Designing a minibinder against a Diphyllobothriidae EF-hand domain-containing protein

The chemical problem at this site is that it mixes very different surfaces. Strands and loops present backbone groups that need precisely placed hydrogen-bond partners, interspersed with bulky aromatic rings. Beside them, a helix offers leucine among long polar side chains. A binder has to fit all of this at once.

Target sequence: MDEPSPDRLVHFYDELTEAQAVLKTEEYRAYLTKWGVSESAAANYCARFDPKRTGFIKREDICTALNCYPNPPAILREVEILTTDMSAKKRESILLLILDGTHKKKSKQDRLQEIKERIERVYGSGWNVFMADGRYWSVCSHKPGTNLVFVHKGMVYGVHQTPAPEEAERDNCSVAH

Starting minibinder, 76 residues: MKRVKVRVETNNESVRAEAYAELEPDGTVTIFLESNGKTFAYISKLEPGKPLKPVFVDEDGNIFTVRLKPSDFEEQ

In silico complex, binder last:
């Protein structure tokens, strides 16, 4: 497999990250070479997908670079979107960051901290995250295109990014229900 | 880590809620709200001179407002 299709490159990511929210760039490179992609081609793909050399790749990096958006992972079929102004590309990436490694034994606080850290490593600072075991959700002003509230397996999740100081004077919050 | 009980304002005087906040040394703050046996947790960042005023809504339309500022952790 010398030159995989764009769709296959996204599915390599999806196959590799079944249990992970974010993938180390070196793990993706090694996976490609395991399936017969040349070392030079694999390095070129990684440079294209991790252009800031963060050491990590998210699904959106691949999809955007290749302009290829195949079907989302099966885990996302269990998601009910309550409200969002995110683009479909960003929404899928954030859903994976939140739901990948939905283990298991972590407290609500530890999960929230991990989710916030994962999102902020990719999308910059100022993200707020909530979880509710009842139908509670936050209604705050947010940077346009950064609000997502959804239900997964009986738990409500929400994320939004605090607006820049100039944007903070516009109230984008509303009572969701 | 510092922990304080926070005041919750509601739009419905017959609804009771309790909240507390936990602050990490790096400014990470988690707000916990409990009402009628259900919980809500919200993580944000508490920065000097910038109060947080998150608003929570439940399924019955009850509105809960929490106000939190850095000085709240200095006196409790």
């Amino acid at each position: 497999m010398d030159e995989p299709s764009p769709d296959r490159l996204v599915h390599f990511y999806d196959e590799l990250t079944e249990a992970q929210a974010v993938l180390k760039t070196e793990e993706y490179r090694a996976y490609l070479t395991k399936w017969g992609v040349s070392e030079s081609a694999a390095a070129n793909y990684c440079a294209r997908f991790d252009p800031k050399r963060t050491g990590f790749i998210k699904r959106e990096d691949i999809c955007t670079a290749l302009n290829c958006y195949p079907n989302p992972p099966a885990i996302l079929r269990e998601v009910e979107i309550l409200t969002t102004d995110m683009s479909a590309k960003k929404r899928e990436s954030i859903l994976l960051l939140i739901l990948d490694g939905t283990h298991k034994k972590k407290s609500k606080q530890d999960r929230l901290q991990e989710i916030k850290e994962r999102i902020e490593r990719v999308y910059g600072s100022g993200w707020n995250v909530f979880m509710a075991d009842g139908r509670y959700w936050s209604v705050c002003s947010h940077k346009p295109g950064t609000n997502l509230v959804f239900v997964h397996k009986g738990m409500v999740y929400g994320v939004h990014q605090t607006p820049a100081p100039e944007e903070a004077e516009r109230d984008n919050c509303s009572v969701a229900h | 880590m510092k922990r304080v009980k926070v005041r919750v304002e509601t739009n419905n005087e017959s609804v009771r809620a309790e909240a507390y906040a936990e602050l990490e040394p790096d400014g990470t703050v988690t707000i916990f709200l409990e009402s009628n046996g259900k919980t809500f947790a919200y993580i944000s960042k508490l920065e000097p001179g910038k109060p947080l005023k998150p608003v929570f809504v439940d399924e019955d339309g009850n509105i809960f407002t929490v106000r939190l500022k850095p000085s709240d952790f200095e006196e409790q």

All structures and binding effects here are computed, not measured, and the predictions may be mistaken.

Residues numbered above 100 belong to the target, and the rest to the binder. In the starting model, binder strand 4 (around residues 38 to 45) pairs with the target's backbone at V129, M131 and D133. Strand 5 and the following loop pair with R135, W137 and V139. Each variant is made from the best design so far and compared with it, and its mutations are carried forward only where stated.

1. As a variant of the starting design, F40V with I43M and D58N is predicted to be a much stronger binder. On strand 4, V40 keeps the phenylalanine's contacts with the target's F130, A132 and Y136 but not W137. M43 retains the backbone bond to V129 and trades side-chain contact with it for Q109, while still touching L112, Q113 and K116. Flexible methionine may fit this helix better than branched isoleucine. N58, on strand 5, sheds a charge and stays against Y136. The credit is shared, and all three mutations carry forward in the new best design so far.

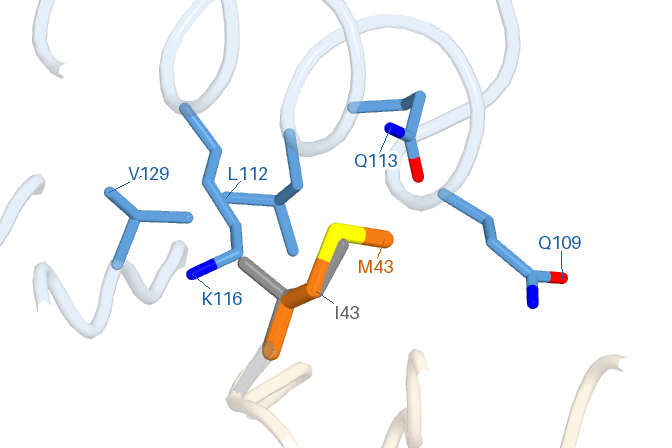
I43M near Q109, L112, Q113 and K116, with the old side chain gray, the new one orange and target residues blue. The close-ups each come from a single predicted structure, whose polar contacts are dashed; the text follows the consensus of the predictions, so the two can differ.

2. For V40F with M43I, the computed verdict is strongly detrimental. F40 regains W137, I43 gives up Q109 for V129, and the binder shifts. This is the starting design plus D58N, so that mutation alone cannot explain the earlier gain. V40, M43 or both appear necessary.

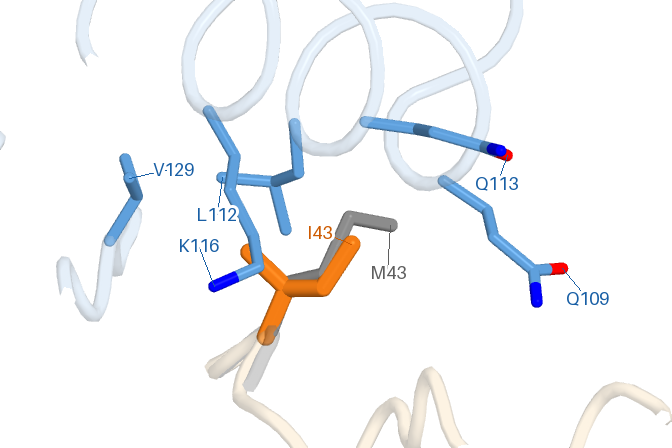
M43I among the target's Q109, L112, Q113, K116 and V129.

3. Applied to the best design so far, K38L with S44R is predicted to disfavor binding heavily. Both sit on strand 4, where K38 lies against the target's Y136 and S44 hydrogen-bonds to N128. In the displaced model, L38 only grazes N128 and R44 meets G134. The backbone bond from binder V55 to V139 also breaks. Arginine may be too long to replace serine's short polar link.

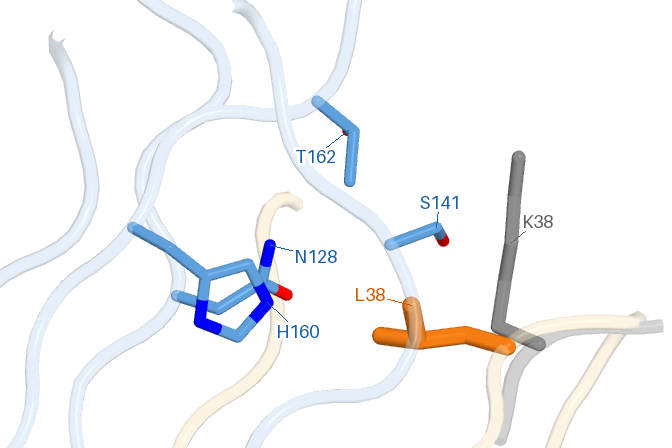
K38L with the target's N128, S141, H160 and T162, models superposed.

4. Following E22S and E24H, the target is expected to be bound far less well. Both strand 2 glutamates only brush the target's Q109. S22 does likewise and H24 makes fuller contact, while binder Y42 loses its hydrogen bond to H160. These small changes do not explain the size of the drop, though removing negative charge near a lysine-bearing helix could contribute.

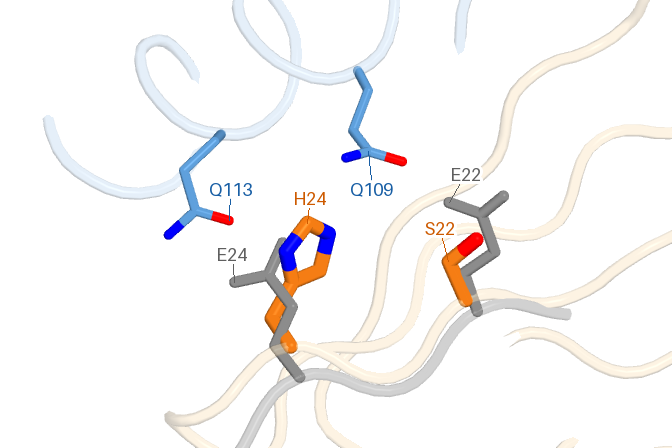
E22S and E24H beside the target's Q109 and Q113.

5. The F32D, M43N variant is predicted to be a much weaker binder. It cannot be placed reliably, so its contacts are unknown. F32, on strand 3, only skims the target's Q109, but M43 fills the space against L112 and its helical neighbors. Short, polar asparagine probably covers that patch poorly, and aspartate may destabilize the binder's sheet.

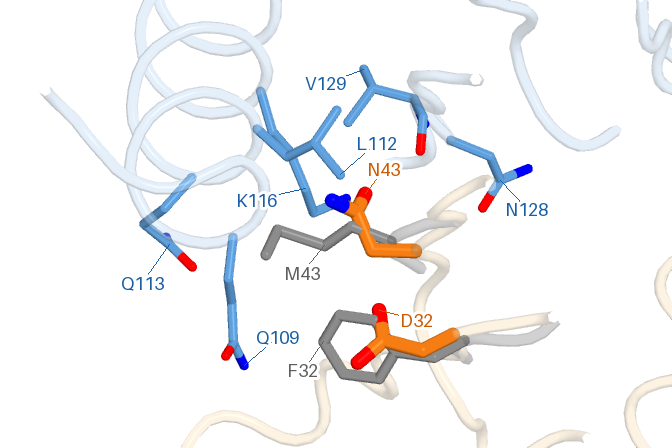
M43N and F32D near the target's Q109, L112, Q113 and K116, models superposed.

6. For T30S with E59D, the prediction is a large loss. T30, on strand 3, touches and hydrogen-bonds to the target's Q109. Loop residue E59 holds R135 through a backbone bond and a salt bridge. The binder moves, and neither replacement keeps a stable contact. Both mutations preserve the functional group, which suggests that shape or reach matters at one or both positions.

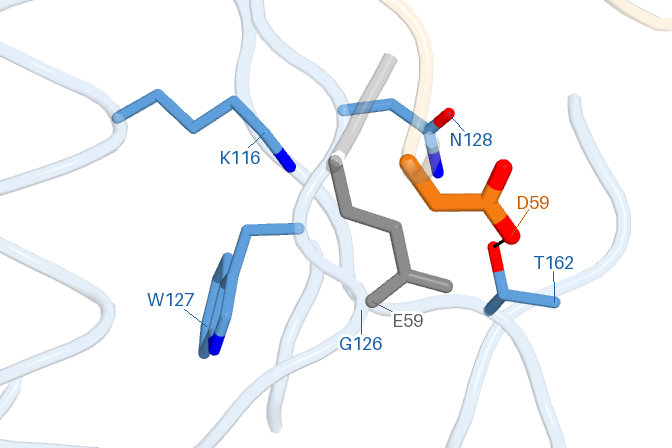
E59D with the target's K116, W127 and N128, models superposed.

7. T39S with V55Y is predicted to work strongly against binding, and no dependable placement emerges. In the parent, T39 bonds to the target's D133 through the backbone, while V55 pairs with and rests against V139. Both are beta-branched residues that favor strands. Serine may loosen one pairing, and tyrosine may crowd the other.

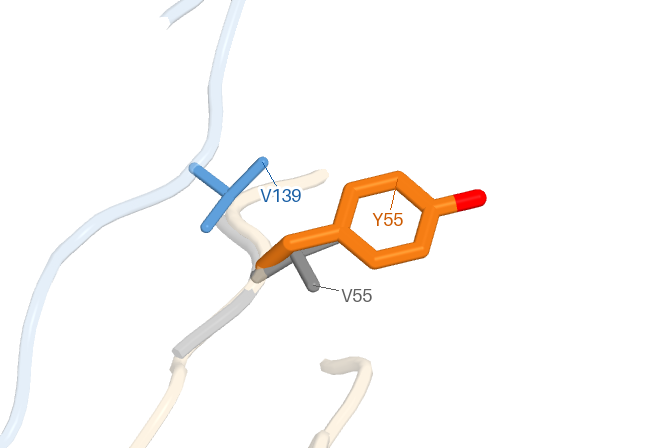
V55Y beside the target's V139, models superposed.

8. After Y42H, F56Y and E59Q, the target is expected to be held much more weakly. The model is too uncertain to show new contacts. Y42 normally lies across the target's N128, F130 and H160, and F56 covers S138. The mutations make both rings more polar and remove the charge that pairs with R135. Any of these changes could be responsible.

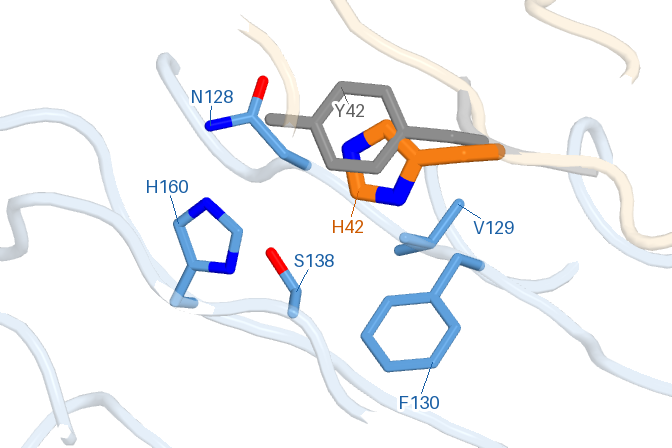
Y42H near the target's N128, F130, S138 and H160, models superposed.

9. M1L with A41P gives a far weaker predicted binder, with no trustworthy bound arrangement. Terminal M1 has no lasting contact to lose, whereas A41, on strand 4, touches the target's K108 and pairs with the backbone of M131. Proline lacks an amide hydrogen and distorts strands, making it the likelier cause.

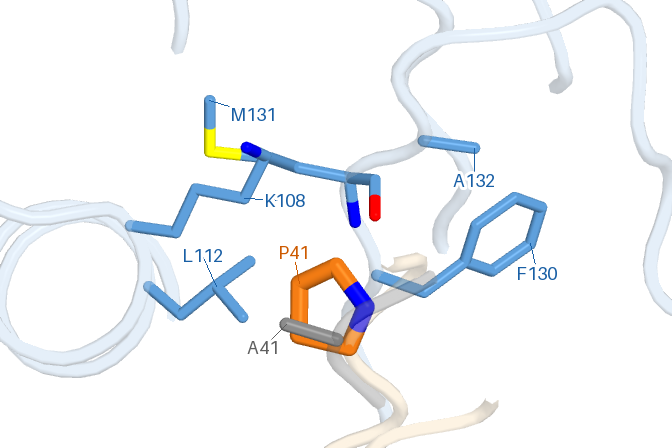
A41P near the target's K108, F130 and M131, models superposed.

10. For T39Y, M43S and V55L together, the modelled effect is severely detrimental. The original residues pair with the target's D133, V129 and V139, respectively. The binder slips, and none of the replacements holds a contact. Although these bonds use the backbone, side chains probably help position it, and serine offers little to fill methionine's place against the helix.

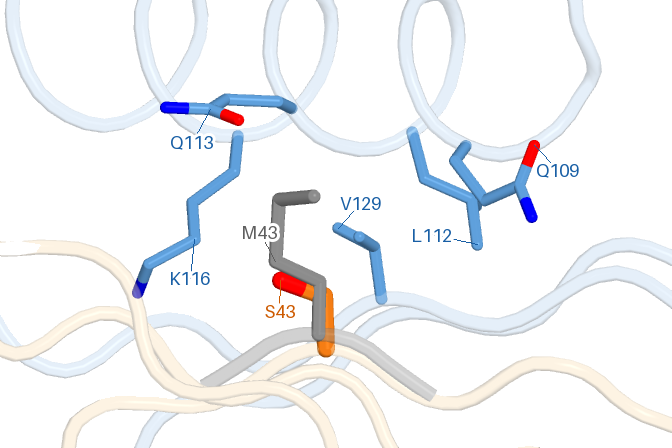
M43S among the target's Q109, L112, Q113, K116 and V129.

11. Applied to the best design so far, Y20W with Y42F is predicted to be about binding-neutral. Position 20, on strand 2, makes no lasting target contact either way. F42 loses the hydrogen bond to H160 but still touches it, N128 and F130, and binder F56 gains contact with F130. The ring seems to matter more than its hydroxyl. Neither mutation is kept.

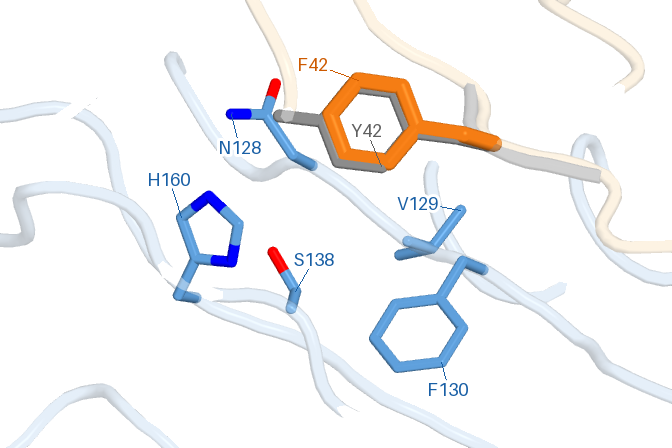
Y42F with the target's N128, F130, S138 and H160.

12. Following E24Q, F32H and F56V, the target is expected to be bound far worse. Positions 24 and 32 lose their faint contacts with the target's Q109. Position 56 leaves S138 for Y136 as the binder moves. Valine may be too small to replace that ring, although F32H could also disturb the binder itself.

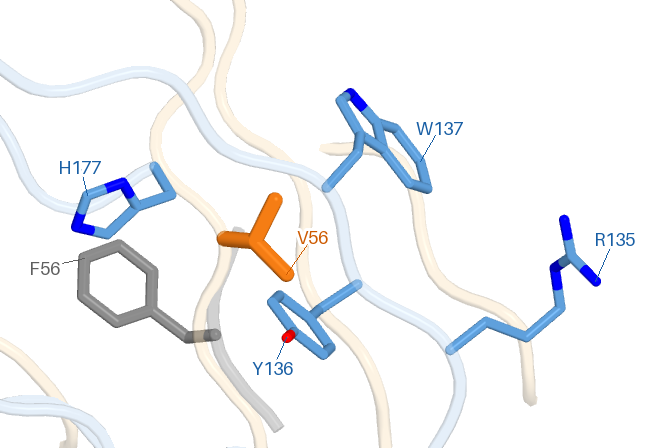
F56V near the target's R135, Y136 and W137, models superposed.

13. The Y42F, K45R variant is predicted to be a stronger binder. F42 gives up the H160 hydrogen bond, keeps the ring contacts and adds the target's S138. At the end of strand 4, K45 grazes N128, whereas R45 has no persistent partner. Elsewhere, binder S35 gains packing and hydrogen bonds with Y136, and V40 loses F130. Y42F was neutral alongside Y20W, so the benefit may involve R45 indirectly or depend on the combination. Both mutations carry forward in the new best design so far.

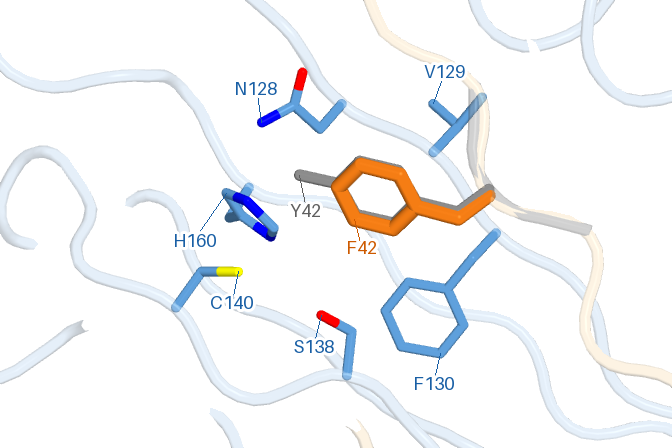
Y42F beside the target's N128, F130, S138, C140 and H160.

14. For F32L, N36Q and R45G, the computed verdict is a steep decline. L32 touches the target's Q109 less than F32 does, loop residue Q36 loses a light contact with Y136, and G45 merely skims the area around W127. The binder shifts and makes new contacts, but loses T30's hydrogen bond to Q109 and part of S35's hold on Y136. Glycine may make strand 4 too flexible.

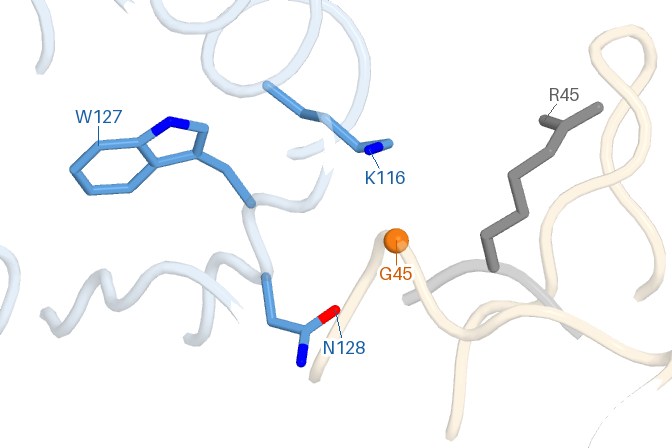
R45G near the target's K116, W127 and N128.

15. K53R with V57A and F64E is predicted to disfavor binding strongly. Loop position 53 loses only a glancing contact with the target's S174. A57 stays paired with W137 but no longer reaches V139, and E64, on strand 6, scarcely meets Y136, where F64 sat. The binder also shifts. Lost hydrophobic packing is a plausible explanation.

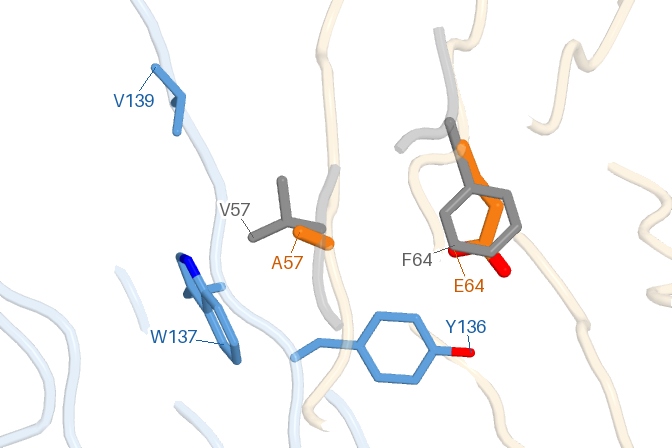
V57A and F64E beside the target's Y136, W137 and V139.

16. With M43W and N58W, the target is expected to be bound much less well, and the binder's placement becomes uncertain. M43 fits between the target's helix and V129, while N58 rests against Y136. A rigid indole may be too bulky at either spot, so more hydrophobic surface need not help.

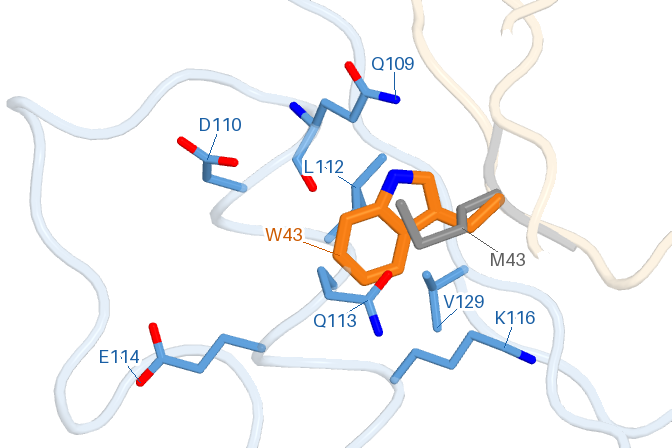
M43W near the target's Q109, L112, Q113, K116 and V129, models superposed.

17. Combining E22D, N36S and S44K gives a much weaker predicted binder, which docks differently. Hydrogen bonds from E22 to the target's Q109 and from S44 to N128 vanish, as does N36's slight contact with Y136. K44 instead lies against Y136 and W137. As with S44R, a long cation may be a poor fit here, although neither mutation is tested alone.

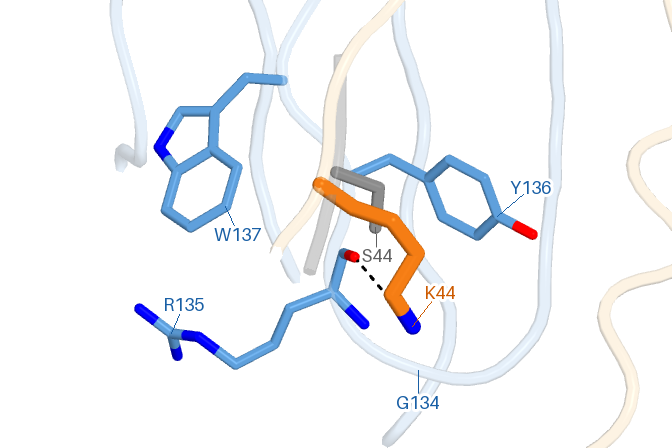
S44K near the target's R135, Y136 and W137, models superposed.

18. For S35G, P51N and F56Y, the modelled outcome is strongly detrimental, with an altered binding arrangement. G35, on strand 3, loses serine's hold on the target's Y136. Loop position 51 trades faint contacts with A176 and H177 for one with Y136. Y56 leaves S138 for F130 and a hydrogen bond to N128, which apparently does not compensate. Adding glycine and removing proline may also loosen the binder.

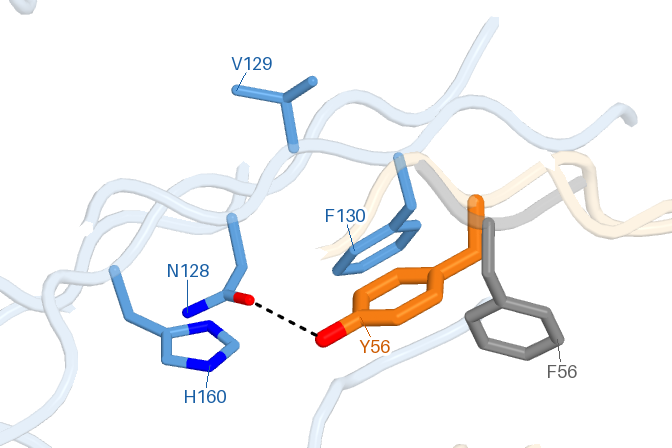
F56Y near the target's N128, F130 and H160, models superposed.

The best design overall is variant 13, carrying F40V, Y42F, I43M, K45R and D58N. It is predicted to bind far better than the starting design, with a confidently modelled interface.

Final sequence: MKRVKVRVETNNESVRAEAYAELEPDGTVTIFLESNGKTVAFMSRLEPGKPLKPVFVNEDGNIFTVRLKPSDFEEQ

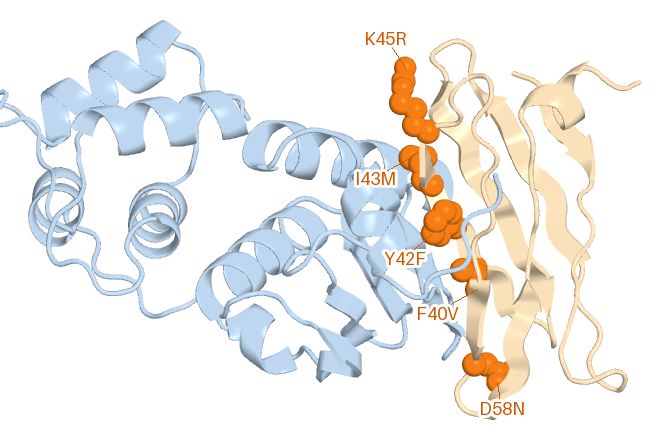
The final complex, with the target pale blue, the binder pale orange and side chains changed from the start as orange spheres.

For this target, the predictions favor a binder that preserves both strand pairings. Binder T39, A41 and M43 meet the backbone of D133, M131 and V129, while V55, V57 and E59 meet V139, W137 and R135. The preferred side chains are beta-branched at 39, 55 and 57, small at 41, and a full-length glutamate at 59.

Around that framework, the models favor flexible, hydrophobic methionine at 43 against the helix, together with compact valine at 40. Position 42 suits phenylalanine or tyrosine over F130 and H160, and 56 suits phenylalanine against S138. Binder S35, K38, N58 and F64 surround Y136, S44 supplies a short polar link to N128, and E22, T30 and F32 engage Q109.

The predictions argue against proline or glycine in the contacting strands, small polar residues or tryptophan at 43, long cations at 44, and trimming the hydrophobic side chains at 56, 57 and 64. Because every variant combines mutations, these preferences remain inferences at any single position.